Redesigning a nanobody against a bacterial putative ATP-dependent zinc protease domain-containing protein

The target sequence is: MSWRLLLLLSILLGSSQAQAVPNSPSPCQEKIIIQAVEPVVLLGKPQVKILARIDTGATLSSIDADLAQRLGFKTPIRQTTVRNAHGISHRQVVKIPFLIKGLKREAEFTLAERSQLDYEVLLGRTSLKGFLVDPGSVSQP

The starting nanobody sequence is: QVQLQESGGGLVQPGGSLRLSCAASGSIYPISIMGWYRQPPGKQREWVATINFGGFAKYADSVKGRFAISRDNAKNTVYLQMNDLKPEDTAVYYCNAKQRGKDSWGQGTQVTVSS

The predicted pose of the binder on its target:
Amino acid sequence: MSWRLLLLLSILLGSSQAQAVPNSPSPCQEKIIIQAVEPVVLLGKPQVKILARIDTGATLSSIDADLAQRLGFKTPIRQTTVRNAHGISHRQVVKIPFLIKGLKREAEFTLAERSQLDYEVLLGRTSLKGFLVDPGSVSQP
Amino acid sequence: QVQLQESGGGLVQPGGSLRLSCAASGSIYPISIMGWYRQPPGKQREWVATINFGGFAKYADSVKGRFAISRDNAKNTVYLQMNDLKPEDTAVYYCNAKQRGKDSWGQGTQVTVSS
């Protein structure tokens, strides 16, 4: 083999520089903007349209336990621990399919006592991936 | 500021029916939870029923099966159908609306169940 053939083979074997780095900038994705309060459709039995509080300060979503049960979200998939200033509490977790901005999602929701609050459903960060949150606005129903 | 106006109270015989209405005005935002509370003579205000935006209702045990709450979201109005009324249902009935961390209250309407 000629020295020129060995150099061309070395260049081909070492030419990983010709491969695009997988981190090429993605096209700017248009993200849907959601408000501090959003209508959602909980895909239970029956399905229900409800107003949800959007809370970027919460990791997990939460739902009123009685509402979840009445919609058929009855089977806990695990238990989680919530730490706060008053100690440790345990909450059951259910999976809930829902629509937000016409997009179908499924997320984990802690079951909580929310029956006397202004919002029975809170969407935390695990339900909010791919959205931009505008905290100063409220969606119209 | 949400303003709430109750109507439909009055005097009724035991076993009778009344329908309360409460119209909300002055809100530019959807009202998440609407409800009814009551204050019997000489007692503290107590919860009667709530209804969420999707129409799911909850009731105090003392009124289950006799009272029905409903809402019309287009009119921002909540209703309480009260059937099989008992003397123990005598109270001032208050409308409540919950949104954006605030409670709004009506002035109340008197319901009297007496023979």

Residues are numbered sequentially along each chain, without an antibody numbering scheme. All structures and binding outcomes here are computed, not measured.

On the target, the site includes a strand carrying Val48 to Leu51, a helix carrying Asp66, Leu67, Arg70 and Leu71, and a loop from Glu113 to Glu120. The binder's CDR2 meets the strand and helix, while its CDR1 and CDR3 meet the loop. Each design modifies the best so far, called the incumbent.

When you put Y29F/F53I/K58D/Q99N into the binder, predicted affinity falls sharply. No reliable pose emerges. The binder's Lys58 had formed salt bridges with the target's Asp64 and Asp66, so an aspartate there plausibly brings repulsion, though the other changes may contribute.

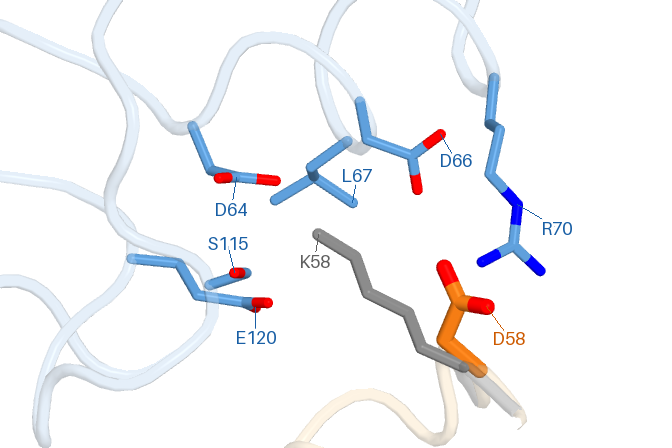
K58D is overlaid on the earlier pose near target Asp64 and Asp66, with the old side chain gray, the new one orange and target residues blue. Dashes in these pictures mark polar contacts in a single prediction; the text follows the consensus of the predictions, so the two can differ.

F53I/G54R/K58Y/G101A on the binder sends predicted binding far down, again without a dependable pose. Tyrosine cannot replace the charge of Lys58. Both binder glycines had made backbone hydrogen bonds, Gly54 to target Lys49 and Gly101 to target Asp118, and added side chains may crowd these close approaches.

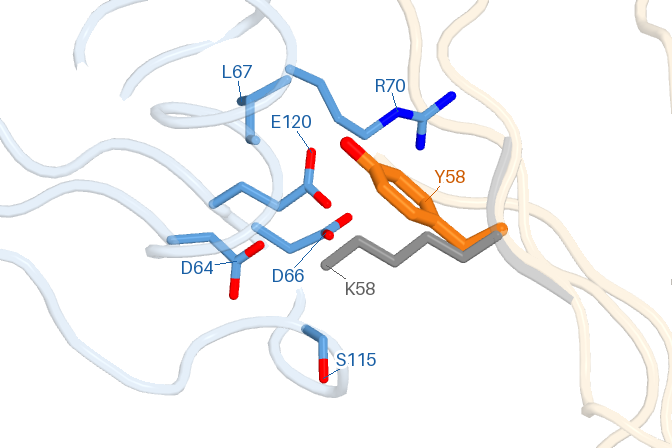
K58Y is overlaid on the earlier pose near target Asp64, Asp66 and Ser115.

After N52W, the binder is predicted to bind much more loosely. Its Asn52, in CDR2, had hydrogen-bonded to the target's Glu120. The model cannot place the variant with confidence, and the likeliest inference is that an indole ring is too bulky here.

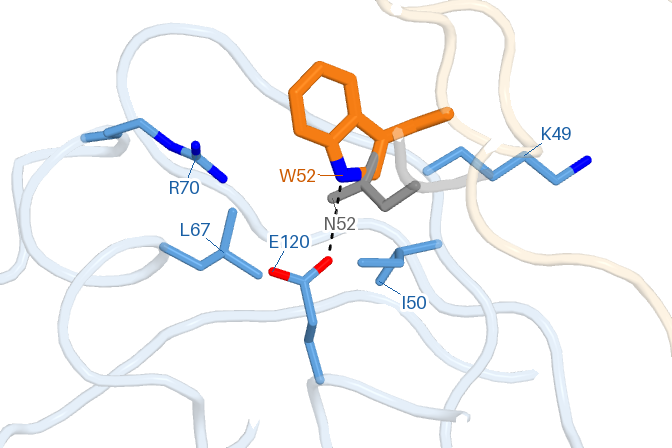
N52W is shown with target Ile50, Leu67 and Glu120.

Variant P30R gives a large predicted loss. The binder's Pro30 only grazed target Leu51, so lost contact explains little. Arginine may fit poorly or alter the shape of CDR1, but there is no trustworthy pose to check.

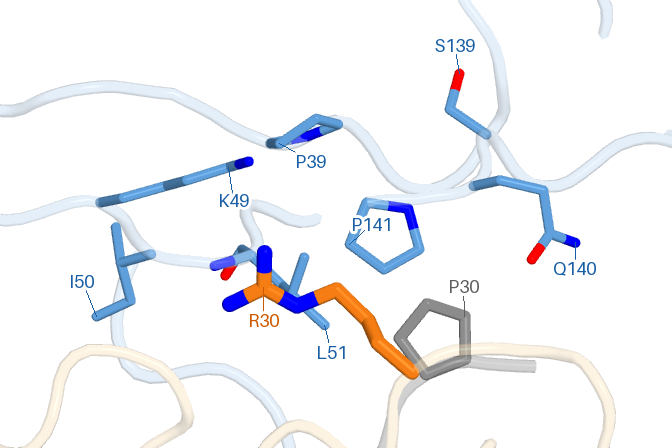
P30R is overlaid on the earlier pose near target Lys49, Leu51 and Pro141.

When you put F53Y into the binder, predicted affinity rises, and this design becomes the incumbent. Tyr53 lies against the target's Lys49 and Leu51 as phenylalanine did, and binder Pro30 now rests on Leu51 too. The added hydroxyl has no evident hydrogen-bond partner, so the gain may reflect subtly better seating.

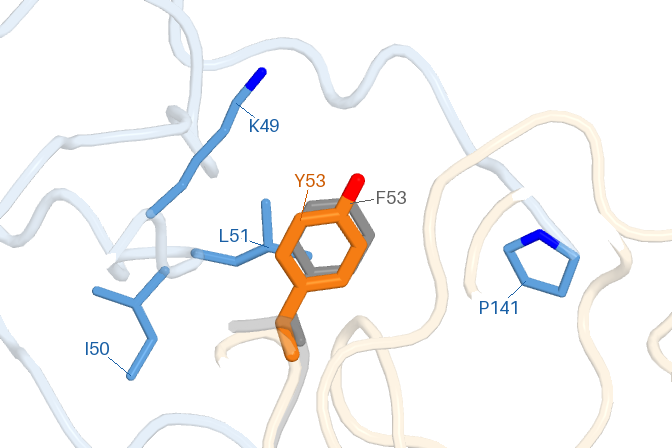
F53Y is shown with target Lys49, Ile50 and Leu51.

N52Q/Q99Y/R100V on the binder brings predicted binding down. Gln52 still bonds to target Glu120, but Tyr99 finds no stable partner, and Val100 lacks the backbone hydrogen bond that arginine made to target Tyr119. The binder's Ala57 also loses its bond to target Arg70, and Lys58 its salt bridge to Asp64, suggesting a broadly loosened interface.

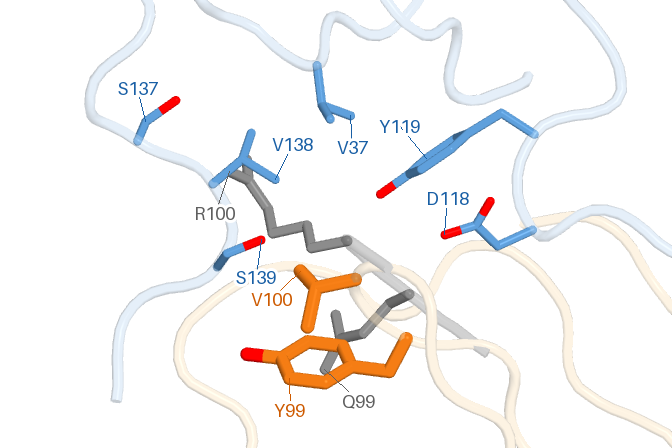
R100V and Q99Y are shown with target Asp118, Tyr119 and Val138.

After S32I/F56Q/K98H, the binder is expected to bind far more loosely, and its pose is uncertain. Its Phe56 had nestled among the target's Pro46, Val48, Leu67, Arg70 and Leu71, a largely hydrophobic patch that should suit glutamine poorly. Ser32 and Lys98 both contacted target Asp118, however, so any of the changes could matter.

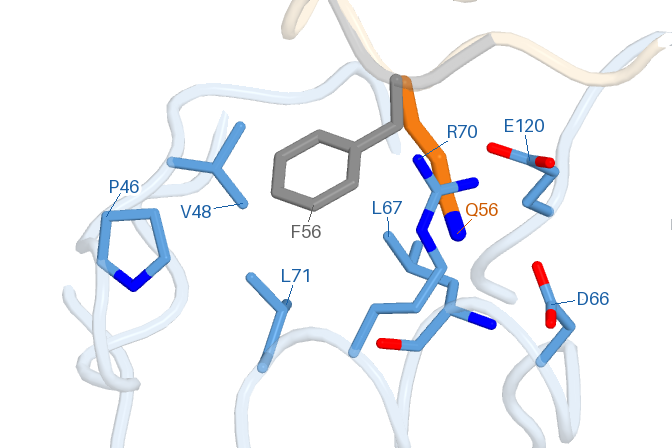
F56Q is overlaid on the earlier pose near target Val48, Leu67, Arg70 and Leu71.

Variant Y29L/S32I/R100L/G101L gives a large predicted loss, with no convincing pose. Binder positions 32, 100 and 101 had hydrogen-bonded to the target's Asp118 and Tyr119. Branched side chains at 32 and 101 may obstruct that approach, although neither is tested alone.

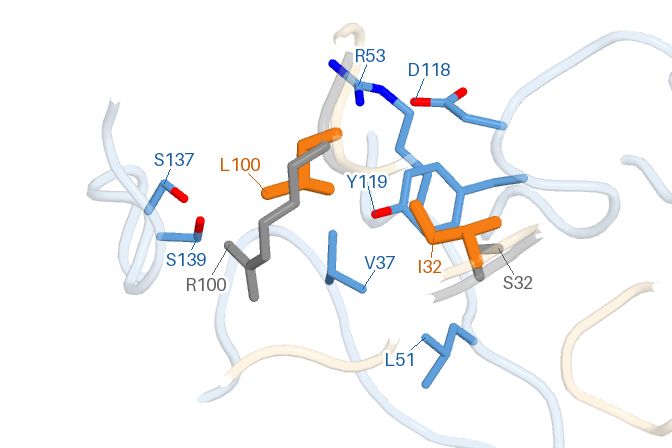
R100L and S32I are overlaid on the earlier pose near target Val37, Asp118 and Tyr119.

When you put I28L/P30M/R100P into the binder, predicted affinity falls steeply. Leu28 stays clear of the target, like the isoleucine before it, while Met30 extends beyond target Leu51 to Val37 and Val138. Pro100 touches target Tyr119 but loses the backbone bond to it, and binder Ile33 leaves Asp118. Proline has no amide hydrogen and stiffens the loop, which may outweigh the extra packing.

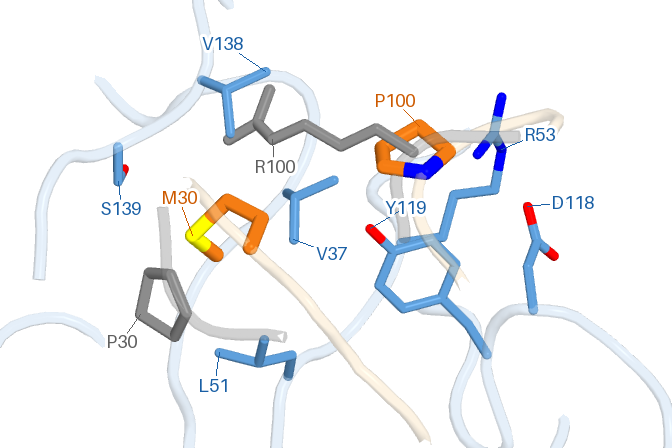
P30M and R100P are shown with target Val37, Leu51, Tyr119 and Val138.

S32N on the binder lowers predicted binding. Asn32 keeps serine's hydrogen bond to the target's Asp118 backbone and its contact with Tyr119, and also reaches Leu51. Those contacts do not explain the decline, though the larger amide may be cramped or costly to bury.

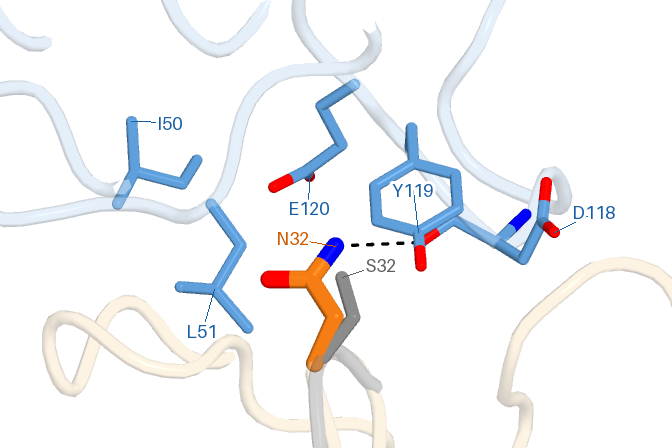
S32N is shown with target Leu51, Asp118 and Tyr119.

After P30R/I31G/Y53F/G54T, the binder is predicted to bind much more loosely, and no pose is well supported. The replaced residues all lay along the target's strand from Val48 to Leu51. The design repeats the unfavorable P30R and undoes F53Y, so it says little about the other changes.

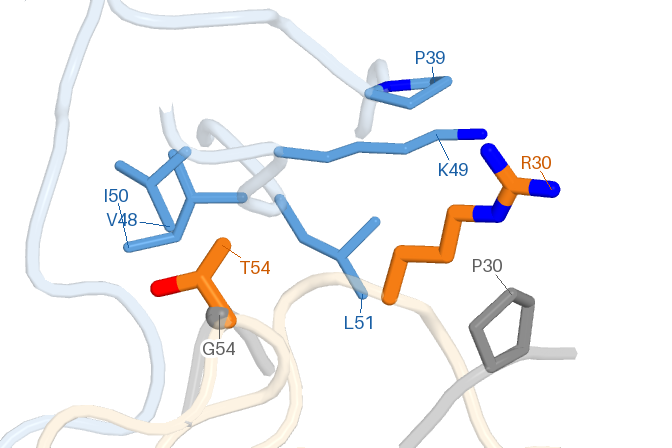
P30R and G54T are overlaid on the earlier pose near target Val48, Lys49 and Leu51.

Variant P30G/N52G/K58R gives a predicted gain and becomes the incumbent. Gly30 trades packing on target Leu51 for a backbone hydrogen bond to Tyr119, while Gly52 gives up the bond to Glu120. Arg58 keeps a salt bridge to target Asp66. Binder Arg100 gains contacts with target Tyr119, Pro135 and Val138, although Ser32 loses its bond to Asp118. The glycines may let the loops settle better, but no change is isolated.

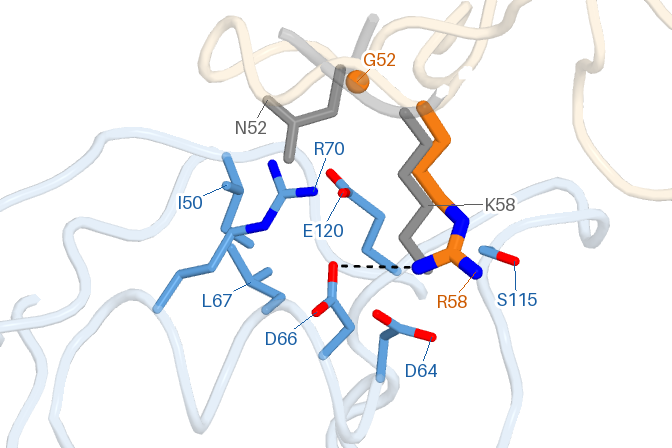
K58R and N52G are shown with target Asp64, Asp66 and Glu120.

When you put S32Y/F56W/R58G into the binder, predicted affinity falls a long way, and the pose becomes unreliable. Glycine removes the salt bridge to target Asp66, while the larger rings may overfill the spaces beside target Tyr119 and Leu67.

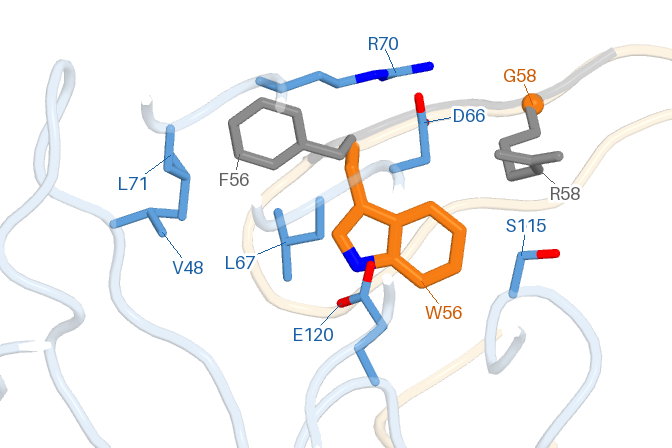
F56W and R58G are overlaid on the earlier pose near target Val48, Asp66 and Leu67.

G30P/Y53F/R58K/R100E on the binder takes predicted binding down. Pro30 loses the backbone bond to target Tyr119, while Phe53 still packs against the strand and Lys58 still finds acidic partners. Glu100 abandons arginine's contacts with target Val37, Tyr119 and Val138. Its backbone bonds to Asp118, but its negative charge sits near that same acid. Repulsion is a plausible cause, as are the reversions.

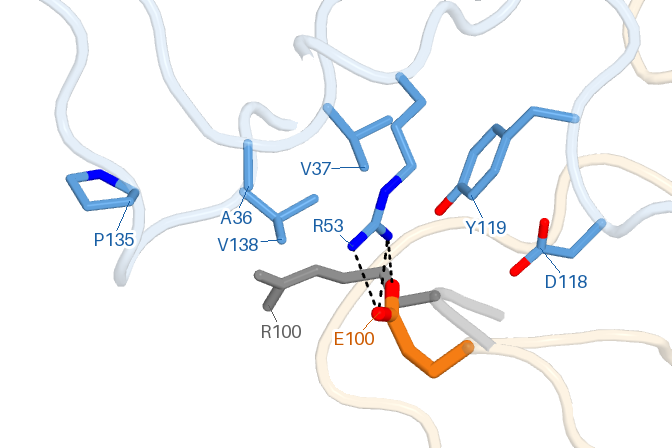
R100E is shown with target Val37, Asp118, Tyr119 and Val138.

After Y29S/S32G/Q99R/R100L, the binder is predicted to bind more tightly, making this the incumbent. Ser29, Gly32 and Arg99 only brush the target. Leu100 retains the packing on target Val37 and the backbone bond to Tyr119, so a positive charge appears unnecessary there. Binder Ile33 gains contact with target Ser115 and a backbone-to-backbone bond with Asp118, perhaps because removing its neighbor's side chain allows a closer approach.

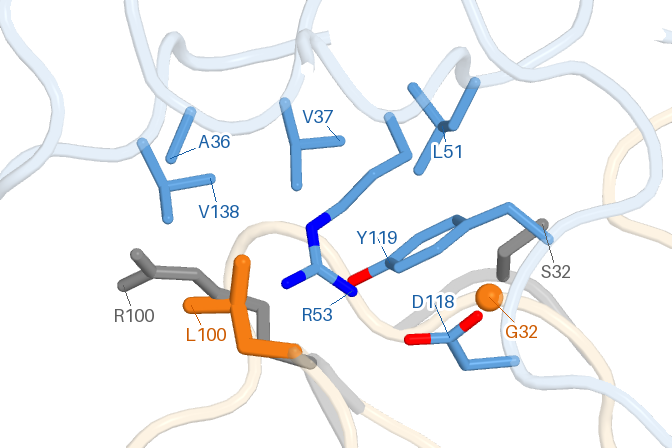
R100L and S32G are shown with target Val37, Asp118 and Tyr119.

Variant G30K leaves predicted affinity about level, and the incumbent stays. Lys30 keeps the backbone bond to target Tyr119, adds a bond to the Val37 backbone, and lies against Val37, Leu51 and Val138. The cost of ordering a long, charged side chain may cancel these gains. Evidently position 30 can hold a large basic residue in this background, despite the earlier result with arginine.

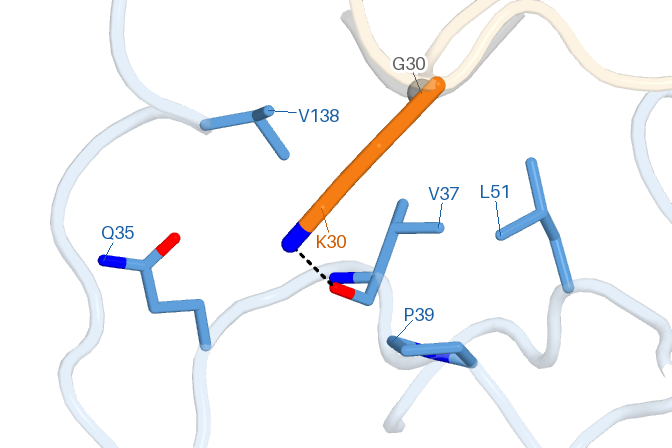
G30K is shown with target Val37, Leu51 and Val138.

The best design overall carries Y29S/P30G/S32G/N52G/F53Y/K58R/Q99R/R100L. It has a confidently modelled interface and is predicted to bind far better than the start.

Its sequence is: QVQLQESGGGLVQPGGSLRLSCAASGSISGIGIMGWYRQPPGKQREWVATIGYGGFARYADSVKGRFAISRDNAKNTVYLQMNDLKPEDTAVYYCNAKRLGKDSWGQGTQVTVSS

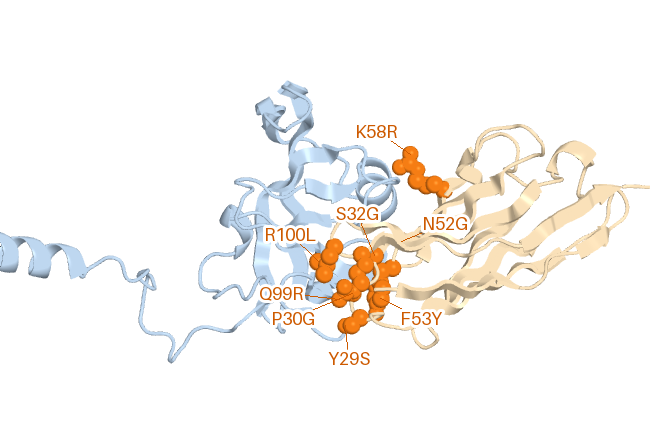
The final complex is shown with the target pale blue, the binder pale orange and the changed side chains as orange spheres.

The predictions favor a binder with aromatic rings in CDR2: tyrosine at 53 against target Lys49 to Leu51, and phenylalanine at 56 against Val48, Leu67, Arg70 and Leu71. They favor a positive residue at 58, where the final arginine pairs with target Asp64 and Glu113. The binder's backbone supplies hydrogen bonds from positions 30, 33, 100 and 101 to target Asp118 and Tyr119, and from 57 to Arg70. Binder Tyr37, Trp47 and Lys98 gather around target Gln116, and leucine serves well at 100 beside Val37.

Small residues appear to suit binder positions 32 and 52, where the single changes to larger ones are unfavorable. On weaker evidence from combined changes, the predictions also argue against losing the charge at 58, replacing Phe56, enlarging Gly54 or Gly101, and placing proline or an acid at 100. Extra side-chain contacts alone do not reliably improve predicted binding, and the better designs seem to leave the backbone room to lie close to the target's loop.